A proline in a glycine-rich loop, just past the end of a β-strand, marks this site on a bacterial DUF190 domain-containing protein.

Target sequence: MELPAQCALLRIFFGEDDRAADGKPLHEAIVIKAREAGMAGATVLRGPLGFGRSSVLHTAKILRLSQDLPIVVEIIDAPEKIDVLIPAIKALTSKKSCLITREKVEVIRYGDGD

Starting sequence of the 72-residue minibinder: GYYVLDFEVKAREKGSKEIQVYPLEMYDMPNAPKKLTPKVRKRRKAAAREKVKSVYPDLEILSVSVKLRRLD

The two are predicted to dock like this:
Amino acid sequence: MELPAQCALLRIFFGEDDRAADGKPLHEAIVIKAREAGMAGATVLRGPLGFGRSSVLHTAKILRLSQDLPIVVEIIDAPEKIDVLIPAIKALTSKKSCLITREKVEVIRYGDGD
Amino acid sequence: GYYVLDFEVKAREKGSKEIQVYPLEMYDMPNAPKKLTPKVRKRRKAAAREKVKSVYPDLEILSVSVKLRRLD
């Protein structure tokens, strides 16, 4: 699977204990939706539970988000594919405290290289 | 296959003695590696280091471990 040079980065920030309607962890539900939508991949970053948060925060925006919504899922793909995915993500997060952001990114390199 | 790379990144803020563990998961769909050869392990650890540096640029990264986990 190839990515175009001009992509969108989708970030979904939410609480560590958030779950989908079926009881699965919310990050798993999001990744499954991304797989169903044919996304190239996803990255889940978890902040340390209850320790070191203040000592690892580096920008004011990231600092505040990582303290309040410590789980972030990042998905990079073609903008039109990301835009098709967004409604499903909004449905999964509809009654939860979360933040969803979309930004333009330029993909310099994708894959393991050879 | 549907596989996840589970990382644990041990790091500390510069000037601190407190070591923290940053868990991170990477999902490659549909072309996830099915095996952690030495070459894949090295490259994916480097990717995890770069991701943590991009989010937390002032961390001193001490070590990275990686495991491959099957989800289905």

All structures and binding effects here were computed, and only experiments could confirm them. The starting design had no reliably predicted placement on the target. Each variant added one binder mutation to the running best, which was initially the starting design.

## Y56Q

If tested, the loop mutation Y56Q should come out level with the running best. The modelled glutamine hydrogen-bonded to the backbone of target P48 and lay against target L49, but these contacts brought no clear advantage. It was not kept.

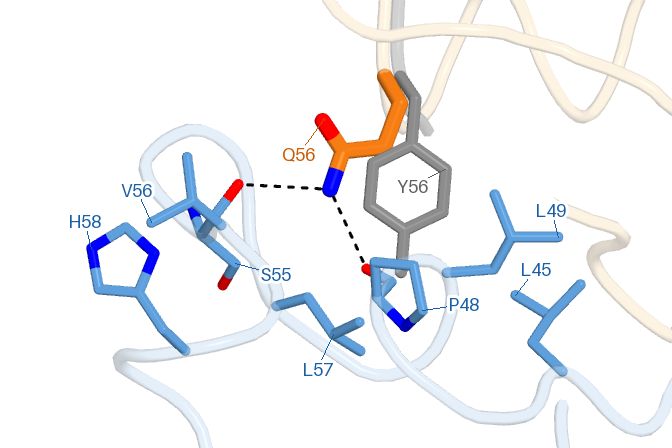
Y56Q near target P48 and L49, with the old side chain in gray, the new one in orange and target residues in blue. Each close-up shows one of several predicted models, with close polar atoms joined by dashes; the discussion ignores those that don't recur across predictions.

## L59I

L59I, in the binder's third strand, left predicted affinity about the same. The isoleucine made no lasting contact with the target, so exchanging one hydrophobic isomer for another probably offered little. Leucine stayed.

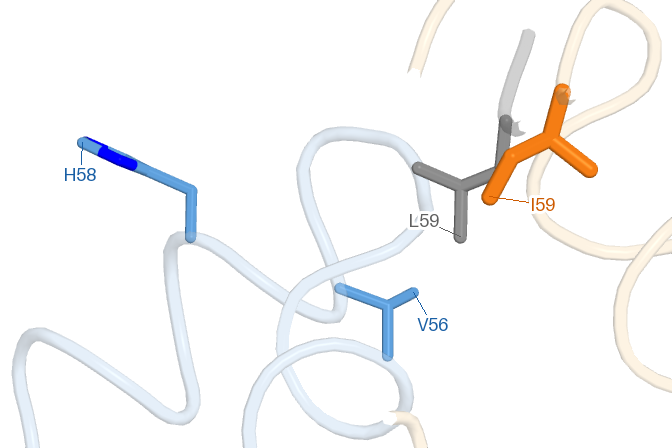
L59I with target V56 and H58.

## E25V

E25V, in the second strand, was predicted to be unfavorable for binding and was dropped. It removed a negative charge and added a strand-friendly side chain, but neither version had a dependable placement, so contacts could not explain the decline.

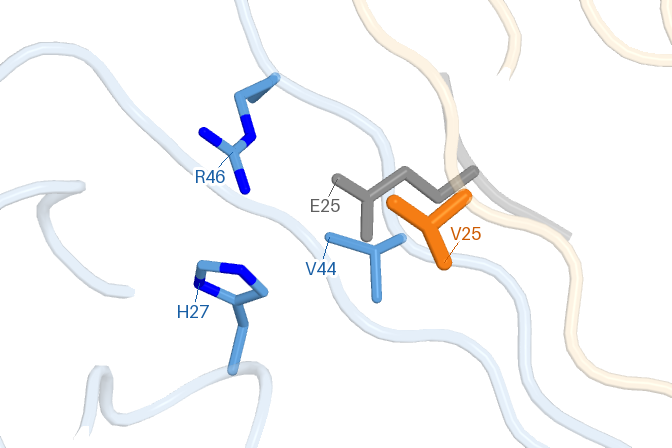
E25V with target H27, V44 and R46.

## L24R

The L24R variant performed worse than the running best in the predictions. A long, charged side chain replaced a hydrophobic one in the second strand, and the binder's placement remained too uncertain to show why this hurt. Leucine was retained.

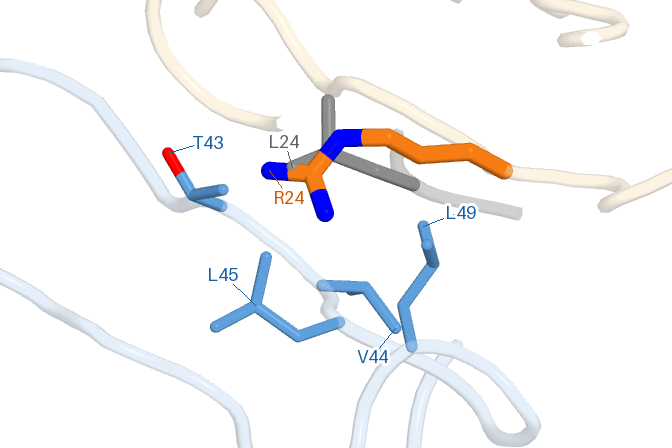
L24R with target T43, V44, L45 and L49.

## E25Y

With E25Y, the interface was predicted to bind worse. Again there was no trustworthy binding arrangement to interpret. Since both valine and tyrosine fell behind at this strand position, the glutamate's charge or polarity may have been useful, and it stayed.

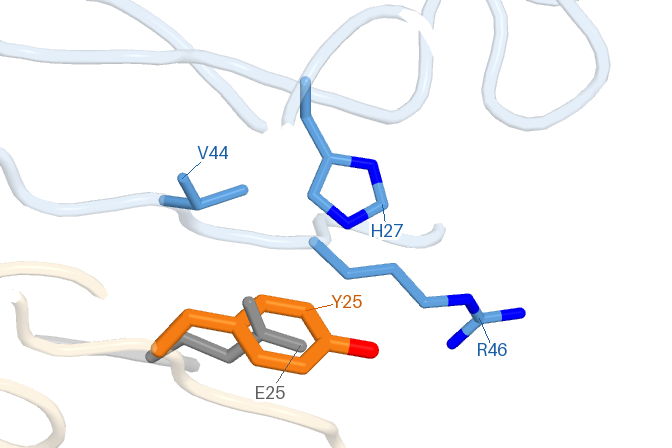
E25Y with target H27, V44 and R46.

## V55Y

If tested, V55Y, in the binder's helix, should come out far ahead of the running best. The previously unsettled binder now took up a defined position, with the tyrosine against target F13, L45, I62, V72 and E74 and hydrogen-bonded to E74. Tyrosine plausibly suited this patch because its ring could cover hydrophobic side chains while its hydroxyl met the acid beside them. This variant became the running best.

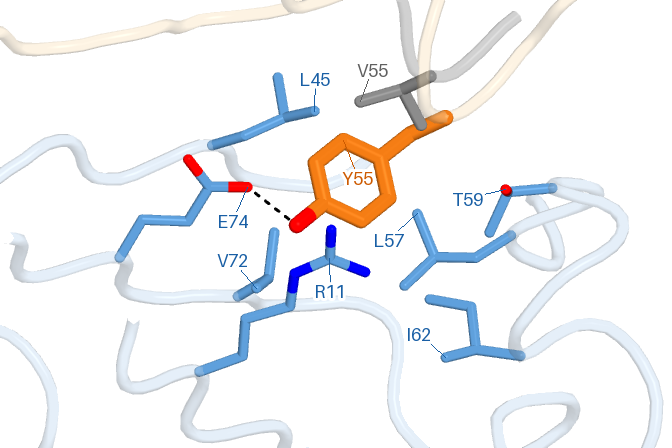
V55Y with target L45, I62, V72 and E74.

## Y55I

Y55I sharply lowered predicted affinity. Isoleucine still touched target L45 and V72 but lost F13, I62 and E74, including the hydrogen bond. Binder K51 also left target E74, and new contacts from binder K51 to target T43 and binder V52 to target L45 did not compensate.

Like the original valine, isoleucine is short, branched and nonpolar, which suggested that the site needed tyrosine's reach, its hydroxyl or both. Y55 stayed.

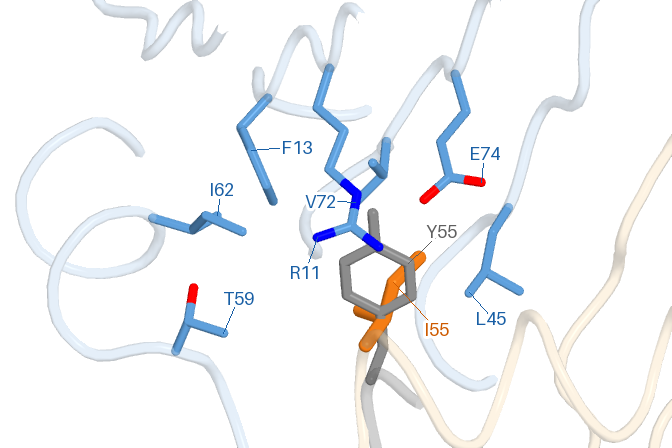
Y55I with target F13, L45, I62, V72 and E74.

## R44M

R44M, also in the helix, was unfavorable for predicted binding. Arginine had formed a salt bridge with target D112, whereas uncharged methionine found no steady partner. Binder L24 also lost contact with target T43, as did binder M29 with target R35. Although binder D28 no longer sat near the like-charged D112, losing the salt bridge and this packing apparently mattered more. Arginine was kept.

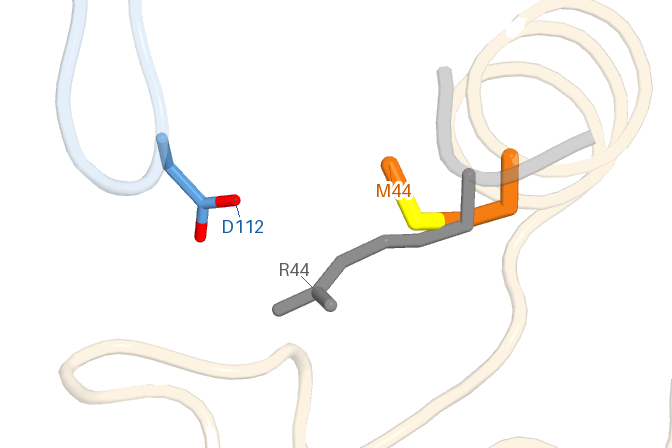
R44M with target D112.

## Q20E

The Q20E variant was computed to perform on par with the running best. Both side chains rested against target P48 from the second strand. Their similar shapes probably preserved that contact, while the added charge gained nothing evident. It was not adopted.

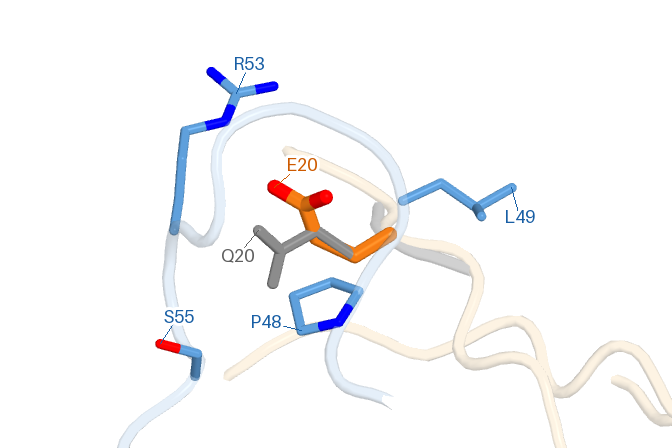
Q20E with target P48 and L49.

## Y56R

With Y56R, the modelled interface bound far worse. The loop tyrosine had lain against target L45, while arginine instead hydrogen-bonded to the backbone of target P48 and touched L49 and G52. Binder Y22, P30 and K51 gained contacts, but binder P23 lost its backbone hydrogen bond to target R46, and binder Y55 lost target F13.

Arginine seemed to disturb the wider interface. Glutamine had made similar loop contacts without penalty, but in a design with no settled interface to lose. Y56 remained.

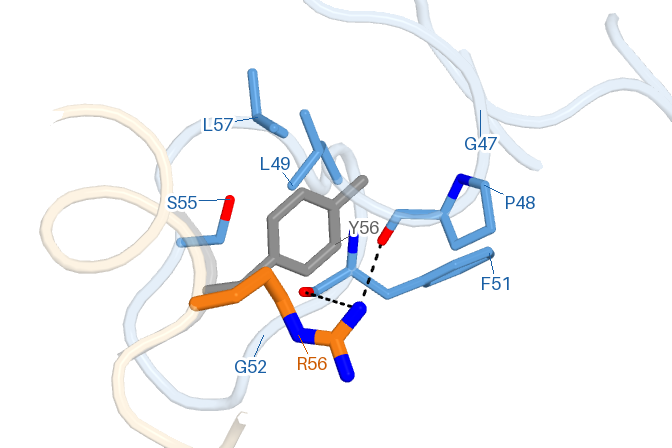
Y56R with target P48, L49 and G52.

## R43K

If tested, the helix mutation R43K should finish level with the running best. Lysine, like arginine, hydrogen-bonded to the backbone of target D112 and sat near the like-charged target R109. Both the attraction and the likely repulsion persisted, and the mutation was not kept.

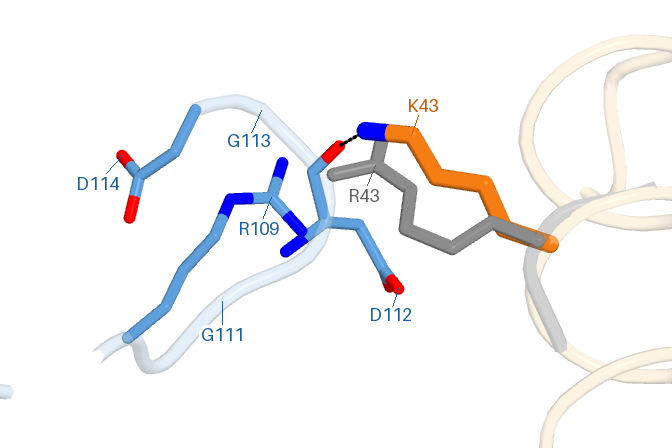
R43K with target R109 and D112.

## L71K

L71K neither raised nor lowered predicted affinity appreciably. This third-strand position went from no persistent contact to a salt bridge with target E28. Exposed ion pairs often yield little because water already solvates both charges, which may have applied here. Leucine stayed.

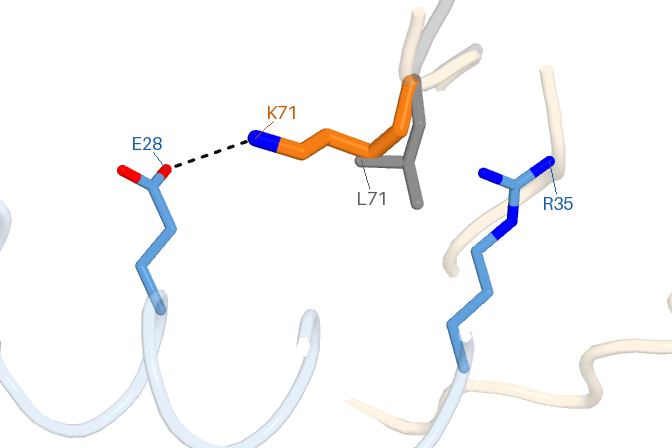
L71K with target E28 and R35.

## M29I

The loop mutation M29I was predicted to be neutral for binding. Isoleucine kept methionine's contact with target R35 and the backbone hydrogen bond to target A40, but no longer reached target G41. That small loss appeared tolerable, though the variant was not carried forward.

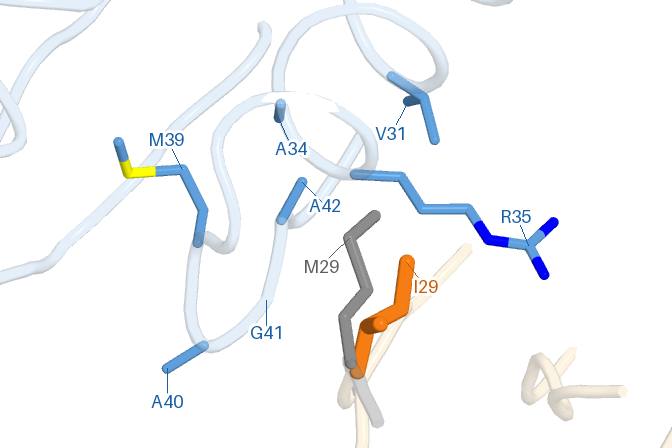
M29I with target R35, A40 and G41.

## S54V

In the predictions, the S54V variant performed about as well as the running best. Serine had no stable target contact from this helix position, and valine only grazed target T59, probably burying too little surface to matter. Serine was retained.

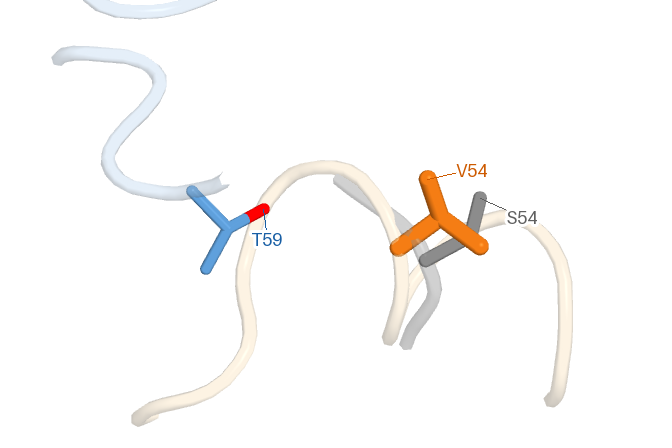
S54V with target T59.

## P23A

With P23A, in the second strand, the interface was predicted to bind better. Alanine kept the packing and backbone hydrogen bond with target R46 and gave up proline's contact with target L49, so the contacts alone did not explain the gain. Proline restricts the backbone and lacks an amide hydrogen, and removing it may have eased pairing with the target's strand. This variant became the running best.

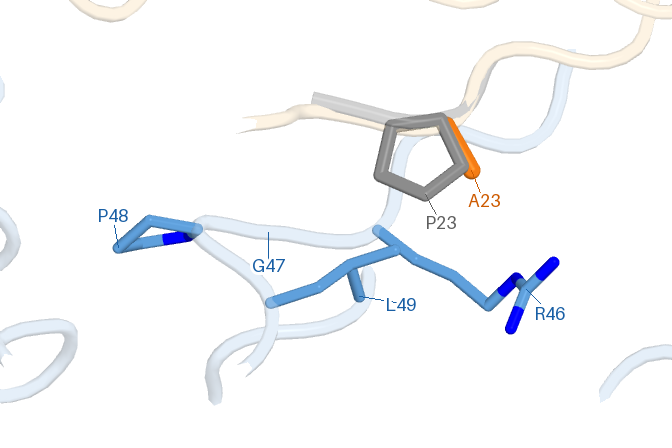
P23A with target R46 and L49.

## M26E

If tested, M26E should come out even with the running best. Either side chain only brushed target A42 and T43, suggesting that this second-strand position contributed little. Binder E13 and Q20 gained contacts with target S55 without a clear benefit, and methionine stayed.

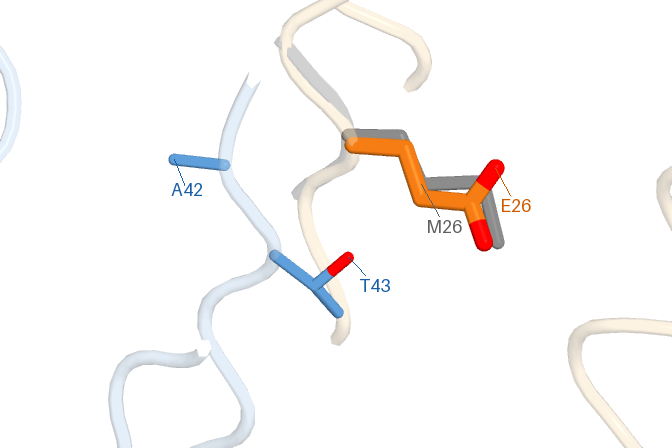
M26E with target A42 and T43.

## Y22K

Y22K lowered predicted affinity. From the second strand, tyrosine had lain against target G47 and P48, whereas lysine only skimmed target L45 through P48. Binder Y56 also lost its hydrogen bond to the backbone of target G47. A flat ring probably fitted the glycine and proline surface better than a flexible, charged chain, and tyrosine was kept.

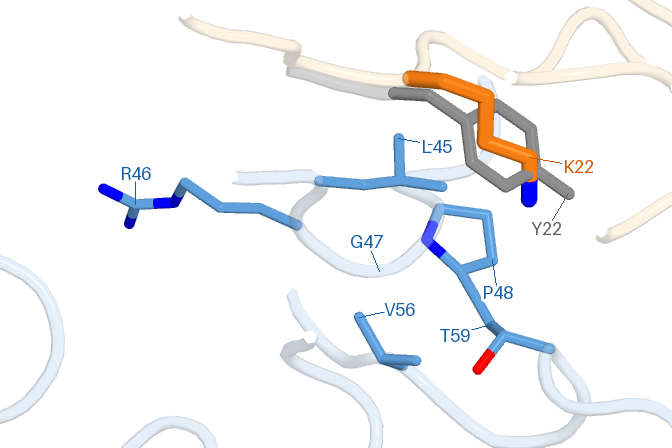
Y22K with target L45, R46, G47 and P48.

## M29F

M29F was favorable for predicted binding. Phenylalanine preserved methionine's contacts with target R35 and G41 and the backbone hydrogen bond to target A40. It added packing against target V31, A34 and A40, and binder P30 also gained contact with A40. The broad ring likely filled the space between the target's helix and loop in a way that methionine and isoleucine had not. This variant became the running best.

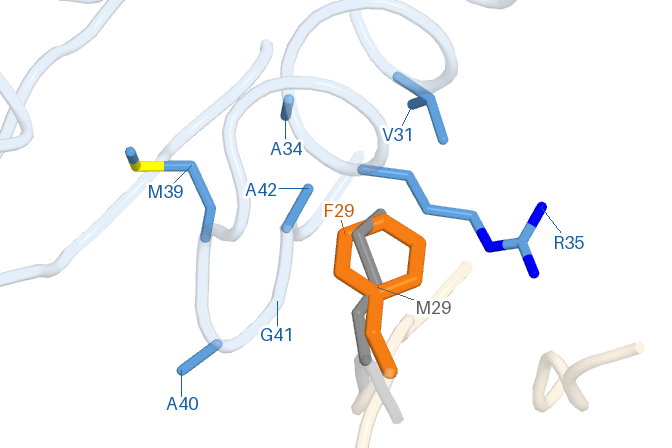
M29F with target V31, A34, R35, A40 and G41.

## R43E

The R43E variant was computed to perform on par with the running best. Glutamate removed the like-charge pairing with target R109, but lost arginine's packing and hydrogen bond with target D112, making only glancing contact with D112 and G113. These effects may have cancelled, or the position may simply have mattered little. Arginine stayed.

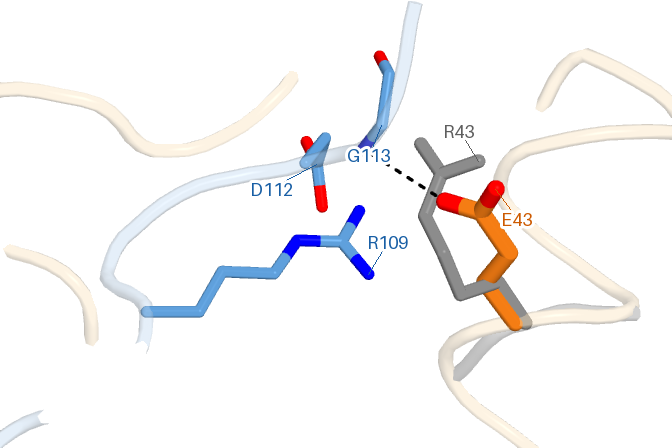
R43E with target R109, D112 and G113.

## The overall best design

The best design carried V55Y, P23A and M29F. It had a confidently modelled interface and was predicted to bind far better than the start.

Final sequence: GYYVLDFEVKAREKGSKEIQVYALEMYDFPNAPKKLTPKVRKRRKAAAREKVKSYYPDLEILSVSVKLRRLD

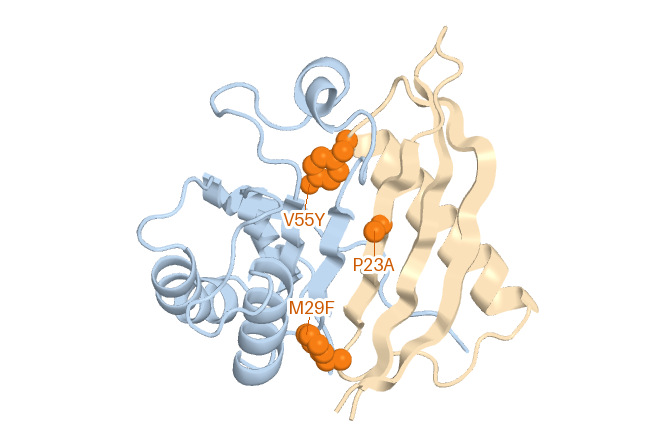
The whole final complex, with the target in pale blue, the binder in pale orange and side chains that differ from the start as orange spheres.

## What this target wants from a binder

The predictions favored a binder that paired with the target's strand and its flanking loops. Backbone hydrogen bonds joined binder V21, A23, E25, Y27 and F29 to target L49, R46, V44, A42 and A40, respectively. Within this stretch, alanine was preferred to proline at 23, and the starting L24 and E25 beat the replacements tried, though before the binder had a settled placement.

Aromatic side chains carried much of the modelled interface. Tyrosine at binder position 55 mattered most, covering target F13, L45 and V72 and hydrogen-bonding to E74, which also formed a salt bridge with binder K51. Phenylalanine was favored at binder 29, against target V31, A34 and R35, and tyrosine at binder 22 and 56, beside the target's G47 and P48 loop. Binder 44 favored arginine, paired with target D112.

The predictions argued against short, branched side chains at binder 55, lysine at 22, arginine at 56 and loss of the positive charge at 44. The mutations tried at binder 20, 26, 43, 54, 59 and 71 made little predicted difference, even where one added a salt bridge.